# Questions and Predictions on a Minibinder for a Mycobacterial C40 Peptidase

The target is a C40 family peptidase from Mycobacteriaceae.

Target sequence: MTDSVSNVLNGNSESAVGSGAGKGLSIPGGSGHGSPTSVGKNQFQQNIIDLAKQVVAAGVPYSWGSGDLNGPTCSGNTSDAAANAAGDYLKTGFDCSALARFLIYQASGGVEIPRVSGDQYGAGQLVSEPEIGDLAYPTDPSKHVQVYVGDGMVVEAQKSGTNVMFSNVTPGSQFVRVIDAA

Starting minibinder sequence: ESFFDRSYRFLNKLREAGEDVDEDFFEEQMEEFKELMREMFGYDYYEDEDDDDDYEYGEYFSPSERRKYLFMFFLTLLRNYKPEEYEEYLRRQ

Predicted complex (target, then binder):
């Protein structure tokens, strides 16, 4: 019937790629790294889930100082000794706040949040109940940011030497809503 | 071979693959994806970061799922970084 190209084109522009998304996710028994099986309530939330899965499936690495609104970048930045030791300046990837910025921008169709995690924290509204697309802060907001993807999970560019990954929400995390999509 | 011709061939290979693709197929496509990323960003250097032995993609996605998300991600990047190539790909479909 209709082609997979039409579905892909719709998913790439607005619609979620729903086929095969996360159906094999195991019940967390502790250290599970399964993808989220959550479903967005609206197009923004579904875009967040879909983009997060795309980034994870592509093996995009953490890279200090890297990433922009359009995707991963290679910064070539050598100003941080620990990041240099991990080879970040050679990697095409995201740091934590760049990943959040990319996801929000692409999923919302153009909303820009600040570049650094602490400014992102101040740009939204603290919420008590997280929803897909909310920023998640497991510790000091100036140090690290994640994006909530439902089912008690976040997507993050955690640190040098890792790839963008799904993780469980850290107990005590704060959540900040920057997109109030209806 | 131009960046567009490589991209076009890569995208079609991913799209036209069946549901029964295996790990070897995905690994081959992942290597091509990495080469296209190097060309897309225009930088002179990119270390090919092989998966370390402790990291298992199978815990997240089957090979067929990974191929589909990789296809979507590359299209997303074309749209964002190479819009003329993106539009031409769509036009030829």
């Amino acid at each position: 019937m209709t082609d997979s190209v039409s579905n892909v084109l719709n998913g790439n522009s607005e619609s979620a790629v729903g086929s095969g998304a996360g159906k094999g996710l195991s019940i967390p028994g502790g250290s599970g790294h399964g993808s989220p099986t959550s479903v967005g309530k609206n197009q923004f939330q579904q875009n967040i889930i879909d983009l997060a899965k795309q980034v994870v499936a592509a093996g995009v690495p953490y890279s200090w100082g890297s990433g922009d609104l359009n995707g991963p970048t290679c910064s070539g930045n050598t100003s941080d000794a620990a990041a240099n030791a991990a080879g970040d300046y050679l990697k095409t990837g995201f740091d934590c706040s760049a990943l959040a910025r990319f996801l929000i921008y692409q999923a919302s169709g153009g909303v820009e949040i600040p570049r650094v995690s602490g400014d992102q924290y101040g740009a939204g509204q603290l919420v008590s109940e997280p929803e897909i697309g909310d920023l998640a802060y497991p510790t000091d907001p100036s140090k690290h940011v994640q994006v909530y993807v439902g089912d008690g999970m976040v997507v993050e560019a955690q640190k040098s030497g890792t790839n963008v990954m799904f993780s469980n929400v850290t107990p005590g995390s704060q959540f900040v809503r920057v997109i109030d999509a209806a | 071979e131009s960046f567009f011709d490589r991209s076009y061939r890569f995208l079609n290979k991913l799209r036209e693959a069946g549901e029964d693709v295996d790990e070897d197929f995905f690994e081959e496509q992942m290597e091509e994806f990495k080469e296209l990323m190097r060309e897309m960003f225009g930088y002179d250097y990119y270390e090919d970061e092989d998966d370390d032995d402790d990291y298992e993609y199978g815990e997240y996605f089957s090979p067929s799922e990974r191929r589909k998300y990789l296809f979507m991600f590359f299209l997303t990047l074309l749209r964002n970084y190479k819009p003329e190539e993106y539009e031409e790909y769509l036009r030829r479909q």

Structures and changes in binding alike are computed: they reflect how a structure prediction model judges each variant's interface, and none is measured.

## 1. Positions 69 and 72

Is binding better after Y to V at position 69 and M to T at position 72, or not?

Prediction: Not. It's far worse, and the working design stays as it is. Both residues sit on the binder's helix 3, where Y69 lies against the target's K53, Q54 and A57, and M72 against V17 and Q54. The variant has no trustworthy pose, so its new contacts can't be read. Perhaps the smaller side chains fill too little of this surface, but the pair can't be separated.

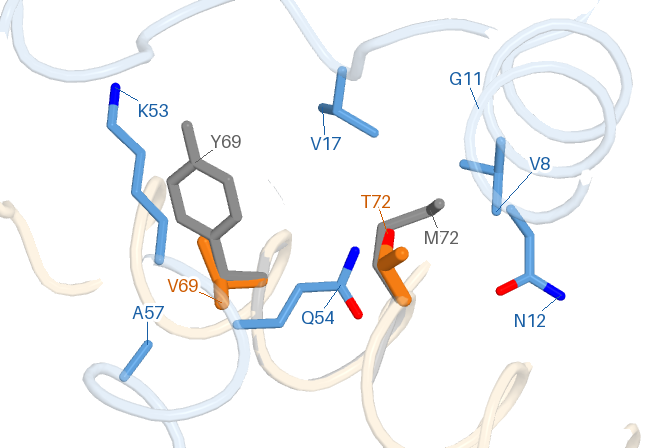
Y to V at position 69 and M to T at position 72, laid onto the earlier pose, with old side chains gray, new ones orange and target residues blue, including K53, Q54 and A57. Only one of the repeated predictions is pictured each time, with dashes for its possible hydrogen bonds; only those that persist from model to model count as bonds in the text.

## 2. Positions 60, 76 and 79

Is the variant with Y to H at position 60, T to Y at position 76 and R to Q at position 79 a weaker or stronger partner for the target?

Prediction: Far weaker, it appears, so none of the three is kept. In the loop, Y60 packs against the target's H33, G34, S35, V56 and F166; H60 keeps only V56 and F166, though it adds hydrogen bonds to G34 and S35. On helix 3, Y76 trades a hydrogen bond to Q54 for contacts with F102 and Q106, while Q79 loses R79's bond to Q106. The smaller, more polar H may suit the site less, but the binder also shifts.

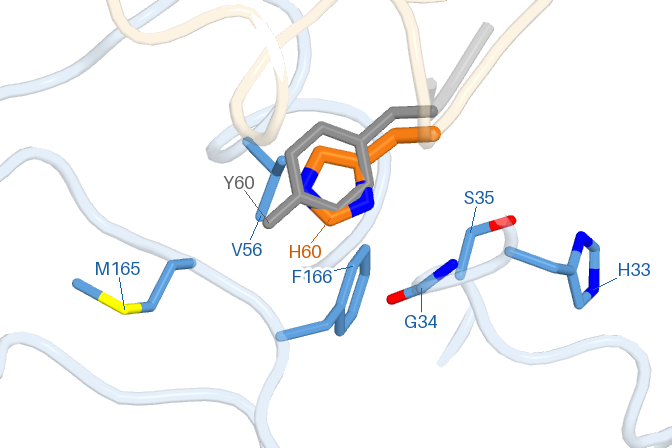
Y to H at position 60, near target residues H33, G34, S35, V56, M165 and F166.

## 3. Positions 65 and 66

Is the variant with E to K at position 65 and R to E at position 66 worth pursuing for binding?

Prediction: No, it binds far worse, and the working design is unchanged. These helix 3 neighbors do little at the interface beforehand: E65 has no steady target contact and R66 only brushes A57. Afterward neither has one, and the binder settles in a different pose. Reversing both charges may disturb the binder itself, but the contacts alone don't explain so large a loss.

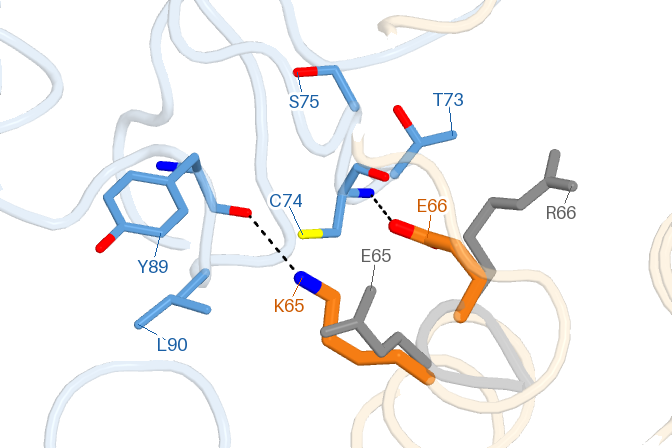
E to K at position 65 and R to E at position 66, with the old binder laid onto the new pose, near target residues T73, C74, S75, Y89 and L90.

## 4. Positions 30 and 44

Would M to F at position 30 and D to P at position 44 leave the binder binding the target any differently from the working design?

Prediction: Yes, more strongly, and both substitutions are carried forward. On helix 2, F30 packs on the target's A58 just as M30 does, so an aromatic ring appears compatible with this small, nonpolar neighbor. Loop residue 44 has no steady contact before or after. Nearby, packing on T92 passes from Y46 to Y45. Nothing here shows which substitution brings the gain.

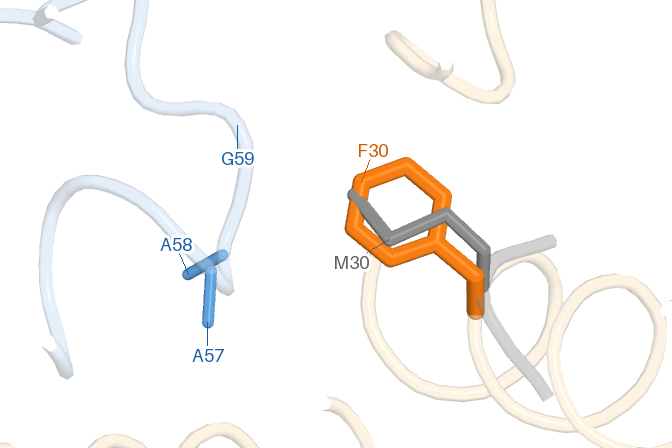
M to F at position 30, near target residues A57, A58 and G59.

## 5. Positions 33 and 59

Is binding better after F to W at position 33 and E to L at position 59, or not?

Prediction: Not. It's far worse, and neither substitution is kept. F33, on helix 2, packs on the target's A58, while E59, in the loop, lightly grazes H33 and G34. With both replaced, the model can't place the binder reliably. W is bulkier than F and may crowd the site, though L59 could equally share the blame.

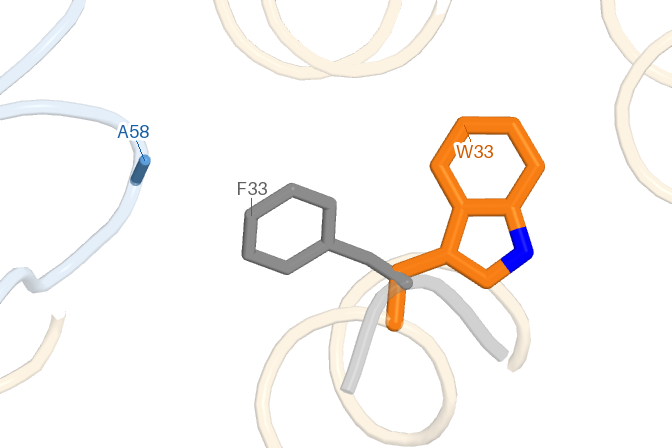
F to W at position 33, laid onto the earlier pose, near target residue A58.

## 6. Positions 5 and 61

Is the variant with D to E at position 5 and F to L at position 61 a weaker or stronger partner for the target?

Prediction: Far weaker, it appears, and the working design stands. D5, on helix 1, touches nothing on the target, nor does its replacement. Loop residue F61 packs on K53, V56 and A57; L61 loses all three. The binder shifts, and R15, F41 and Y60 lose packing on L9, P72 and S35. A likely reason is that L lacks the broad aromatic face F offers.

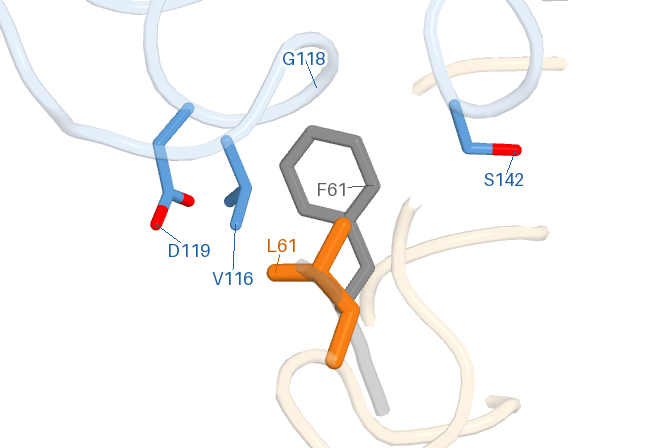
F to L at position 61, with the old binder laid onto the new pose, near target residues V116, G118, D119 and S142.

## 7. Positions 69 and 80

Is the variant with Y to R at position 69 and N to D at position 80 worth pursuing for binding?

Prediction: No, it binds far worse, so Y69 and N80 remain. In the working design, Y69 now packs on the target's I27 as well as K53, Q54 and A57. Farther along helix 3, N80 packs on N70 and its side chain hydrogen-bonds to that residue's backbone. The variant's pose is too uncertain to read. R69 would bring positive charge toward positively charged K53, a plausible source of repulsion, but D80 may contribute too.

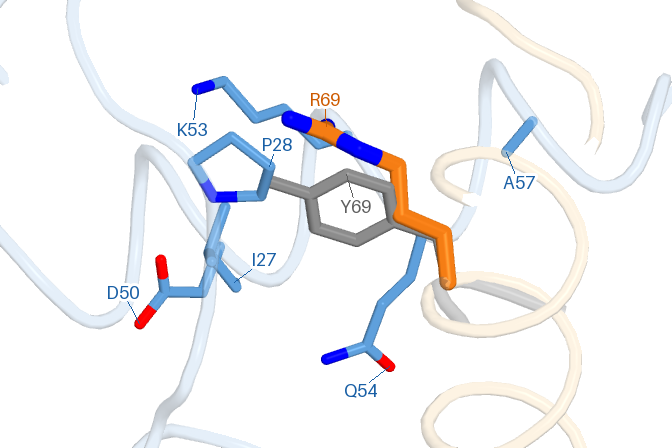
Y to R at position 69, laid onto the earlier pose, near target residues I27, P28, D50, K53, Q54 and A57.

## 8. Positions 14 and 79

Would L to W at position 14 and R to Y at position 79 leave the binder binding the target any differently from the working design?

Prediction: Yes, far more weakly, and both substitutions are dropped. L14, on helix 1, has no steady target contact. R79, on helix 3, packs on V17 and S19 and hydrogen-bonds to Q106. No dependable pose emerges for the variant. Y lacks R's long, charged side chain and may not replace those contacts, but W14 is a large change as well.

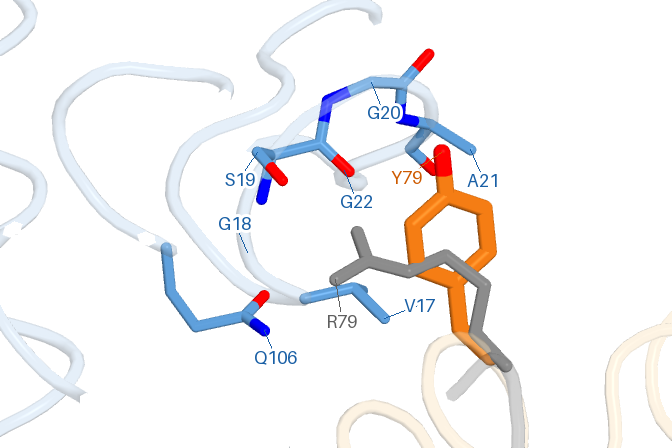
R to Y at position 79, laid onto the earlier pose, near target residues including V17, S19 and Q106.

## 9. Positions 60 and 90

Is binding better after Y to F at position 60 and L to V at position 90, or not?

Prediction: Not better; it's about the same, so the working design keeps Y60 and L90. F60 still packs on the target's G34, V56 and F166, gains M165 and loses packing on S35. Its backbone hydrogen bond moves from H33 to S35. On helix 4, V90 newly touches V8, while R15 loses L9. F keeps Y's aromatic ring without its hydroxyl, which may be why little changes.

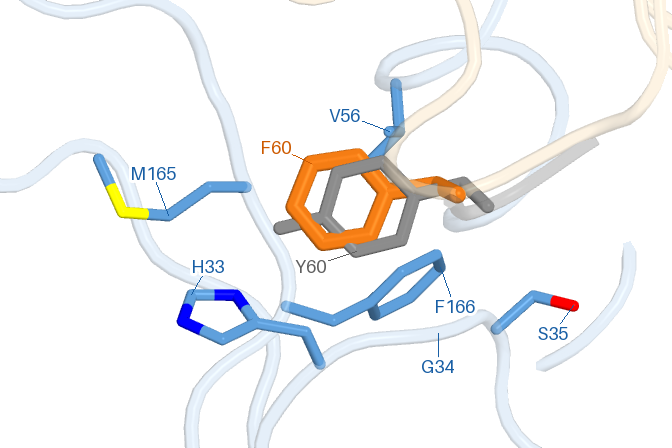
Y to F at position 60, near target residues H33, G34, S35, V56, M165 and F166.

## 10. Positions 45, 72 and 85

Is the variant with Y to F at position 45, M to Q at position 72 and E to Y at position 85 a weaker or stronger partner for the target?

Prediction: Stronger, it appears, and all three substitutions join the working design. Loop residue F45 keeps Y45's packing on T92 and adds P72, while F41 gives P72 up. Q72, on helix 3, still packs on the target's Q54, and position 85, on helix 4, makes no steady contact either way. Losing a polar hydroxyl may suit F45 beside nonpolar P72, but the gain belongs to the set.

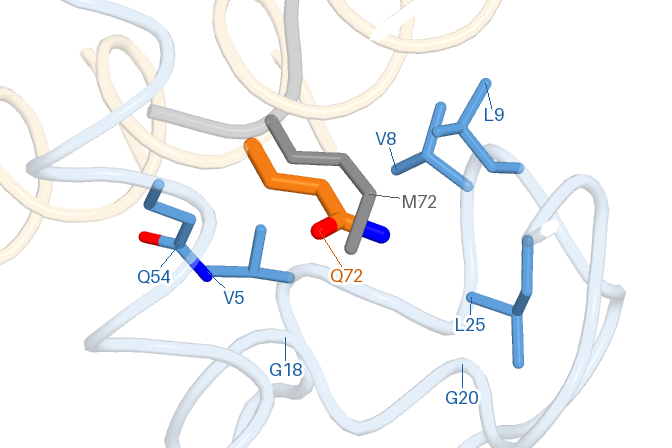
M to Q at position 72, near target residues including V5, V8, L9 and Q54.

## 11. Positions 47 and 58

Is the variant with E to G at position 47 and G to S at position 58 worth pursuing for binding?

Prediction: Yes, it binds better, and both loop substitutions are carried forward. E47 only grazes the target's K91, and G47 only grazes L90 and K91. Position 58 has no steady contact before or after. The binder shifts: the side chain of R66 gains a hydrogen bond to the backbone of A57, while Y57 stops packing on G59. The new bond may help, but the contacts don't say which substitution matters.

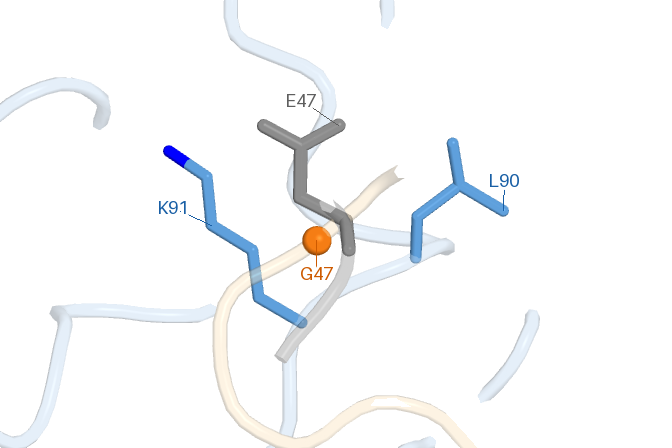
E to G at position 47, near target residues L90 and K91.

## 12. Positions 33, 72 and 73

Would F to Y at position 33, Q to E at position 72 and F to M at position 73 leave the binder binding the target any differently from the working design?

Prediction: Yes, more weakly, so all three are set aside. Y33 still packs on A58, and E72 keeps Q54 while adding V5 and S6. M73, on helix 3, keeps Q54, V55 and A58 but loses V60 and P72. R66 also loses its bond to A57. M lacks F's aromatic ring, which may explain the thinner packing, though three substitutions share the result.

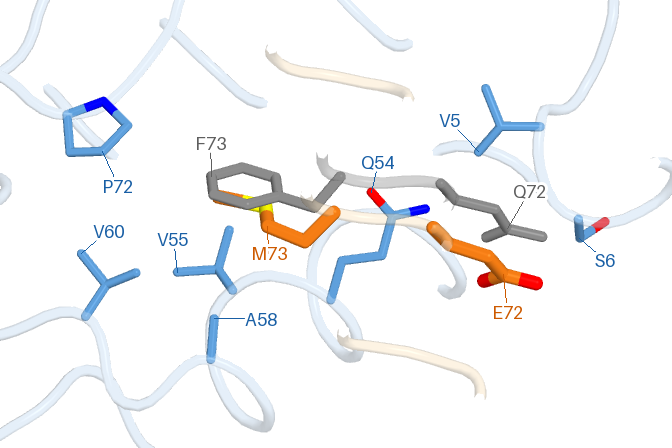
F to M at position 73 and Q to E at position 72, near target residues V5, S6, Q54, V55, A58, V60 and P72.

## 13. Positions 19, 48 and 79

Is binding better after E to K at position 19, D to S at position 48 and R to M at position 79, or not?

Prediction: Not. It's worse, and the working design holds. Positions 19 and 48, both in loops, have no steady target contact before or after. R79 hydrogen-bonds to the target's Q106; M79 makes no steady contact, and M's side chain is poorly suited to replacing that bond. The binder also shifts, and R66 loses its bond to A57, so R79 can't be given sole credit.

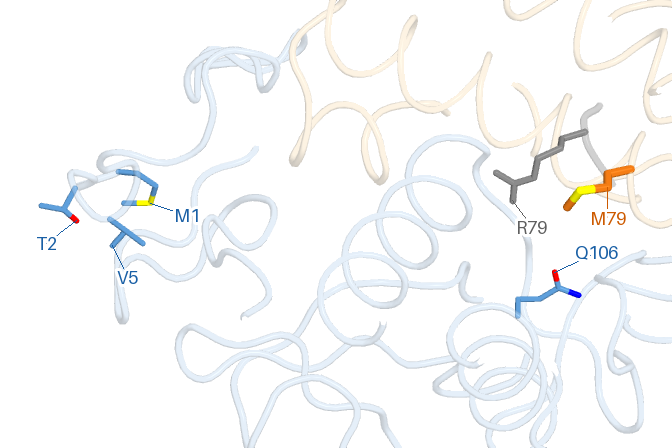
R to M at position 79, near target residues M1, T2, V5 and Q106.

## 14. Positions 44 and 69

Is the variant with P to V at position 44 and Y to W at position 69 a weaker or stronger partner for the target?

Prediction: Far weaker, it appears, so P44 and Y69 stay. P44's backbone hydrogen-bonds to the target's T92, a contact V44 lacks. Y69 packs on K53, Q54 and A57, whereas W69 merely grazes N70 and G71 in a different overall pose. W's greater bulk may not fit where Y does, but the loss at position 44 comes along with it.

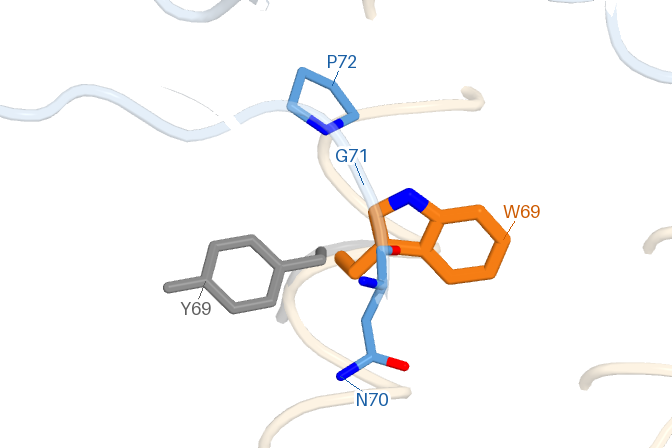
Y to W at position 69, with the old binder laid onto the new pose, near target residues N70, G71 and P72.

## 15. Positions 43, 46 and 77

Is the variant with Y to F at position 43, Y to W at position 46 and L to H at position 77 worth pursuing for binding?

Prediction: No, it binds far worse, and nothing is carried forward. F43 loses Y43's packing on C74. W46 keeps its side-chain bond to the backbone of A58 and its packing on P61, but exchanges G59 for T92. On helix 3, H77 packs on P72, which L77 only brushes along with N70 and G71. The binder shifts, N80 loses its bond to Q106, and Y81 no longer packs on G71. These mixed contacts don't single out a cause.

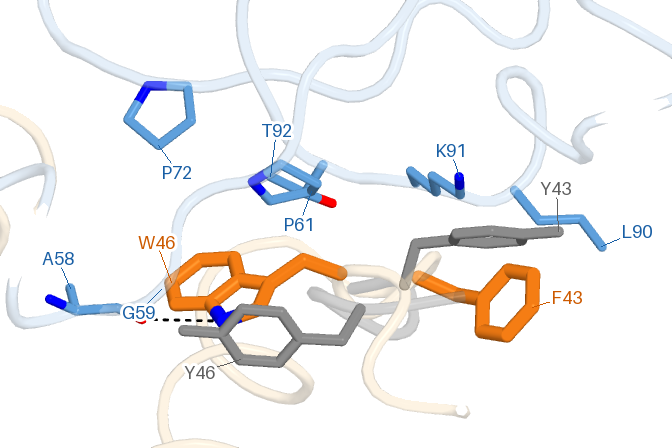
Y to W at position 46 and Y to F at position 43, near target residues including A58, G59, P61, P72 and T92.

## 16. Positions 45 and 85

Would F to Y at position 45 and Y to D at position 85 leave the binder binding the target any differently from the working design?

Prediction: Yes, far more weakly, so F45 and Y85 remain. F45 packs on V60, P72 and T92 and shares a backbone-to-backbone hydrogen bond with T92; Y45 loses all of it. F30 and F33 also leave A58, and Y43 leaves C74. Position 85 touches nothing either way. Y45 does pack on T92 in an earlier working design, so its hydroxyl alone is a doubtful explanation, and the contacts don't settle the cause.

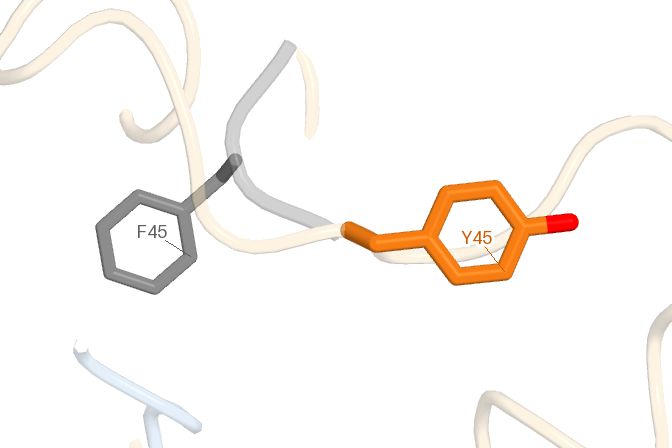
F to Y at position 45, with the old binder laid onto the new pose; no target residue is close enough to be drawn.

## 17. Positions 66 and 81

Is binding better after R to A at position 66 and Y to M at position 81, or not?

Prediction: Not better; it's about the same, and the working design keeps R66 and Y81. A66 loses R66's hydrogen bond to the backbone of A57. M81 still packs on G71 but loses N70 and the bond to G71's backbone. Y60 and Y69 also give up some contacts. Meanwhile Y55 gains a side-chain bond to the backbone of A57 and packs on A57 and G59, which may offset the losses.

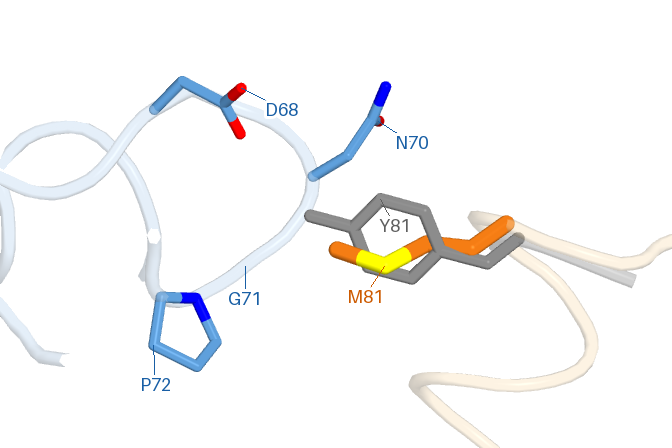
Y to M at position 81, near target residues D68, N70, G71 and P72.

## 18. Positions 56, 73 and 79

Is the variant with E to Q at position 56, F to E at position 73 and R to E at position 79 a weaker or stronger partner for the target?

Prediction: Far weaker, it appears, and the working design is unchanged. E56, in the loop, only grazes N163. F73 packs on Q54, V55, A58, V60 and P72, and R79 hydrogen-bonds to Q106. The variant has no reliable pose. Placing E73's negative charge among mostly nonpolar neighbors is a likely problem, but the reversed charge at position 79 can't be excluded.

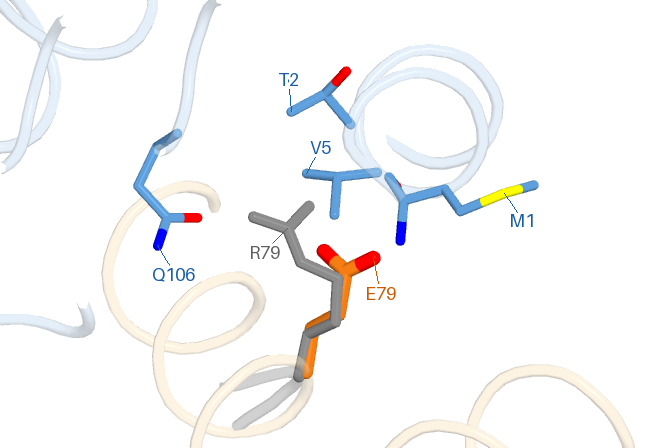
R to E at position 79, laid onto the earlier pose, near target residues M1, T2, V5 and Q106.

## The final design

The best design overall is the working design from trial 11, predicted to bind far better than the start. It carries F30, P44, F45, G47, S58, Q72 and Y85.

Final sequence: ESFFDRSYRFLNKLREAGEDVDEDFFEEQFEEFKELMREMFGYPFYGDEDDDDDYEYSEYFSPSERRKYLFQFFLTLLRNYKPEYYEEYLRRQ

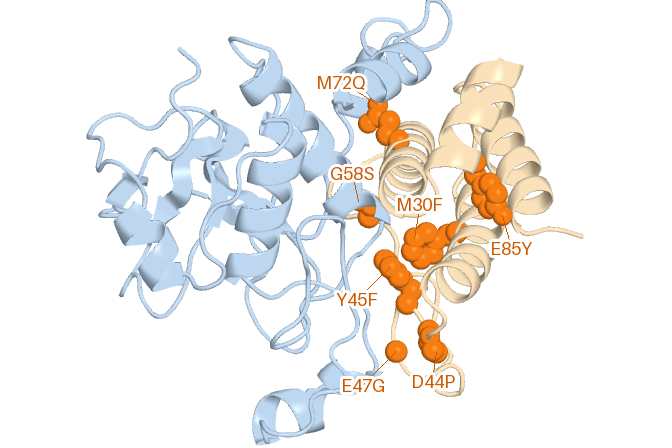
The whole final complex, with the target pale blue, the binder pale orange and the side chains that differ from the start shown as orange spheres.

## What does this target want from a binder?

The predictions favor an aromatic core with a few well-placed polar groups. F73 sits at its center, against V55, A58, V60 and P72; M and E there both accompany losses. F30 and F33 add packing on A58, while F61 covers K53, V56 and A57. Position 60 appears to accept Y or F, whereas H coincides with a large loss.

Y69 looks especially hard to replace: V, R and W each appear in far weaker variants, though always with another substitution. At position 79, R reaches Q106, and Q, Y, M and E all come with losses, again in company.

In the loop, P44 and F45 engage T92, with F45 also meeting V60 and P72. On helix 3, N80 bonds to N70 and Q106. Q72 suits the surface near Q54, but R66 and Y81 look more negotiable, since replacing them together changes little.

The predictions advise against putting charge into the nonpolar patch around A58, adding positive charge beside K53, or trimming the large aromatics. Even residues without target contacts deserve care: the paired charge reversal at positions 65 and 66 is predicted to be costly. Because every trial combines substitutions, these remain leanings, best tested one position at a time.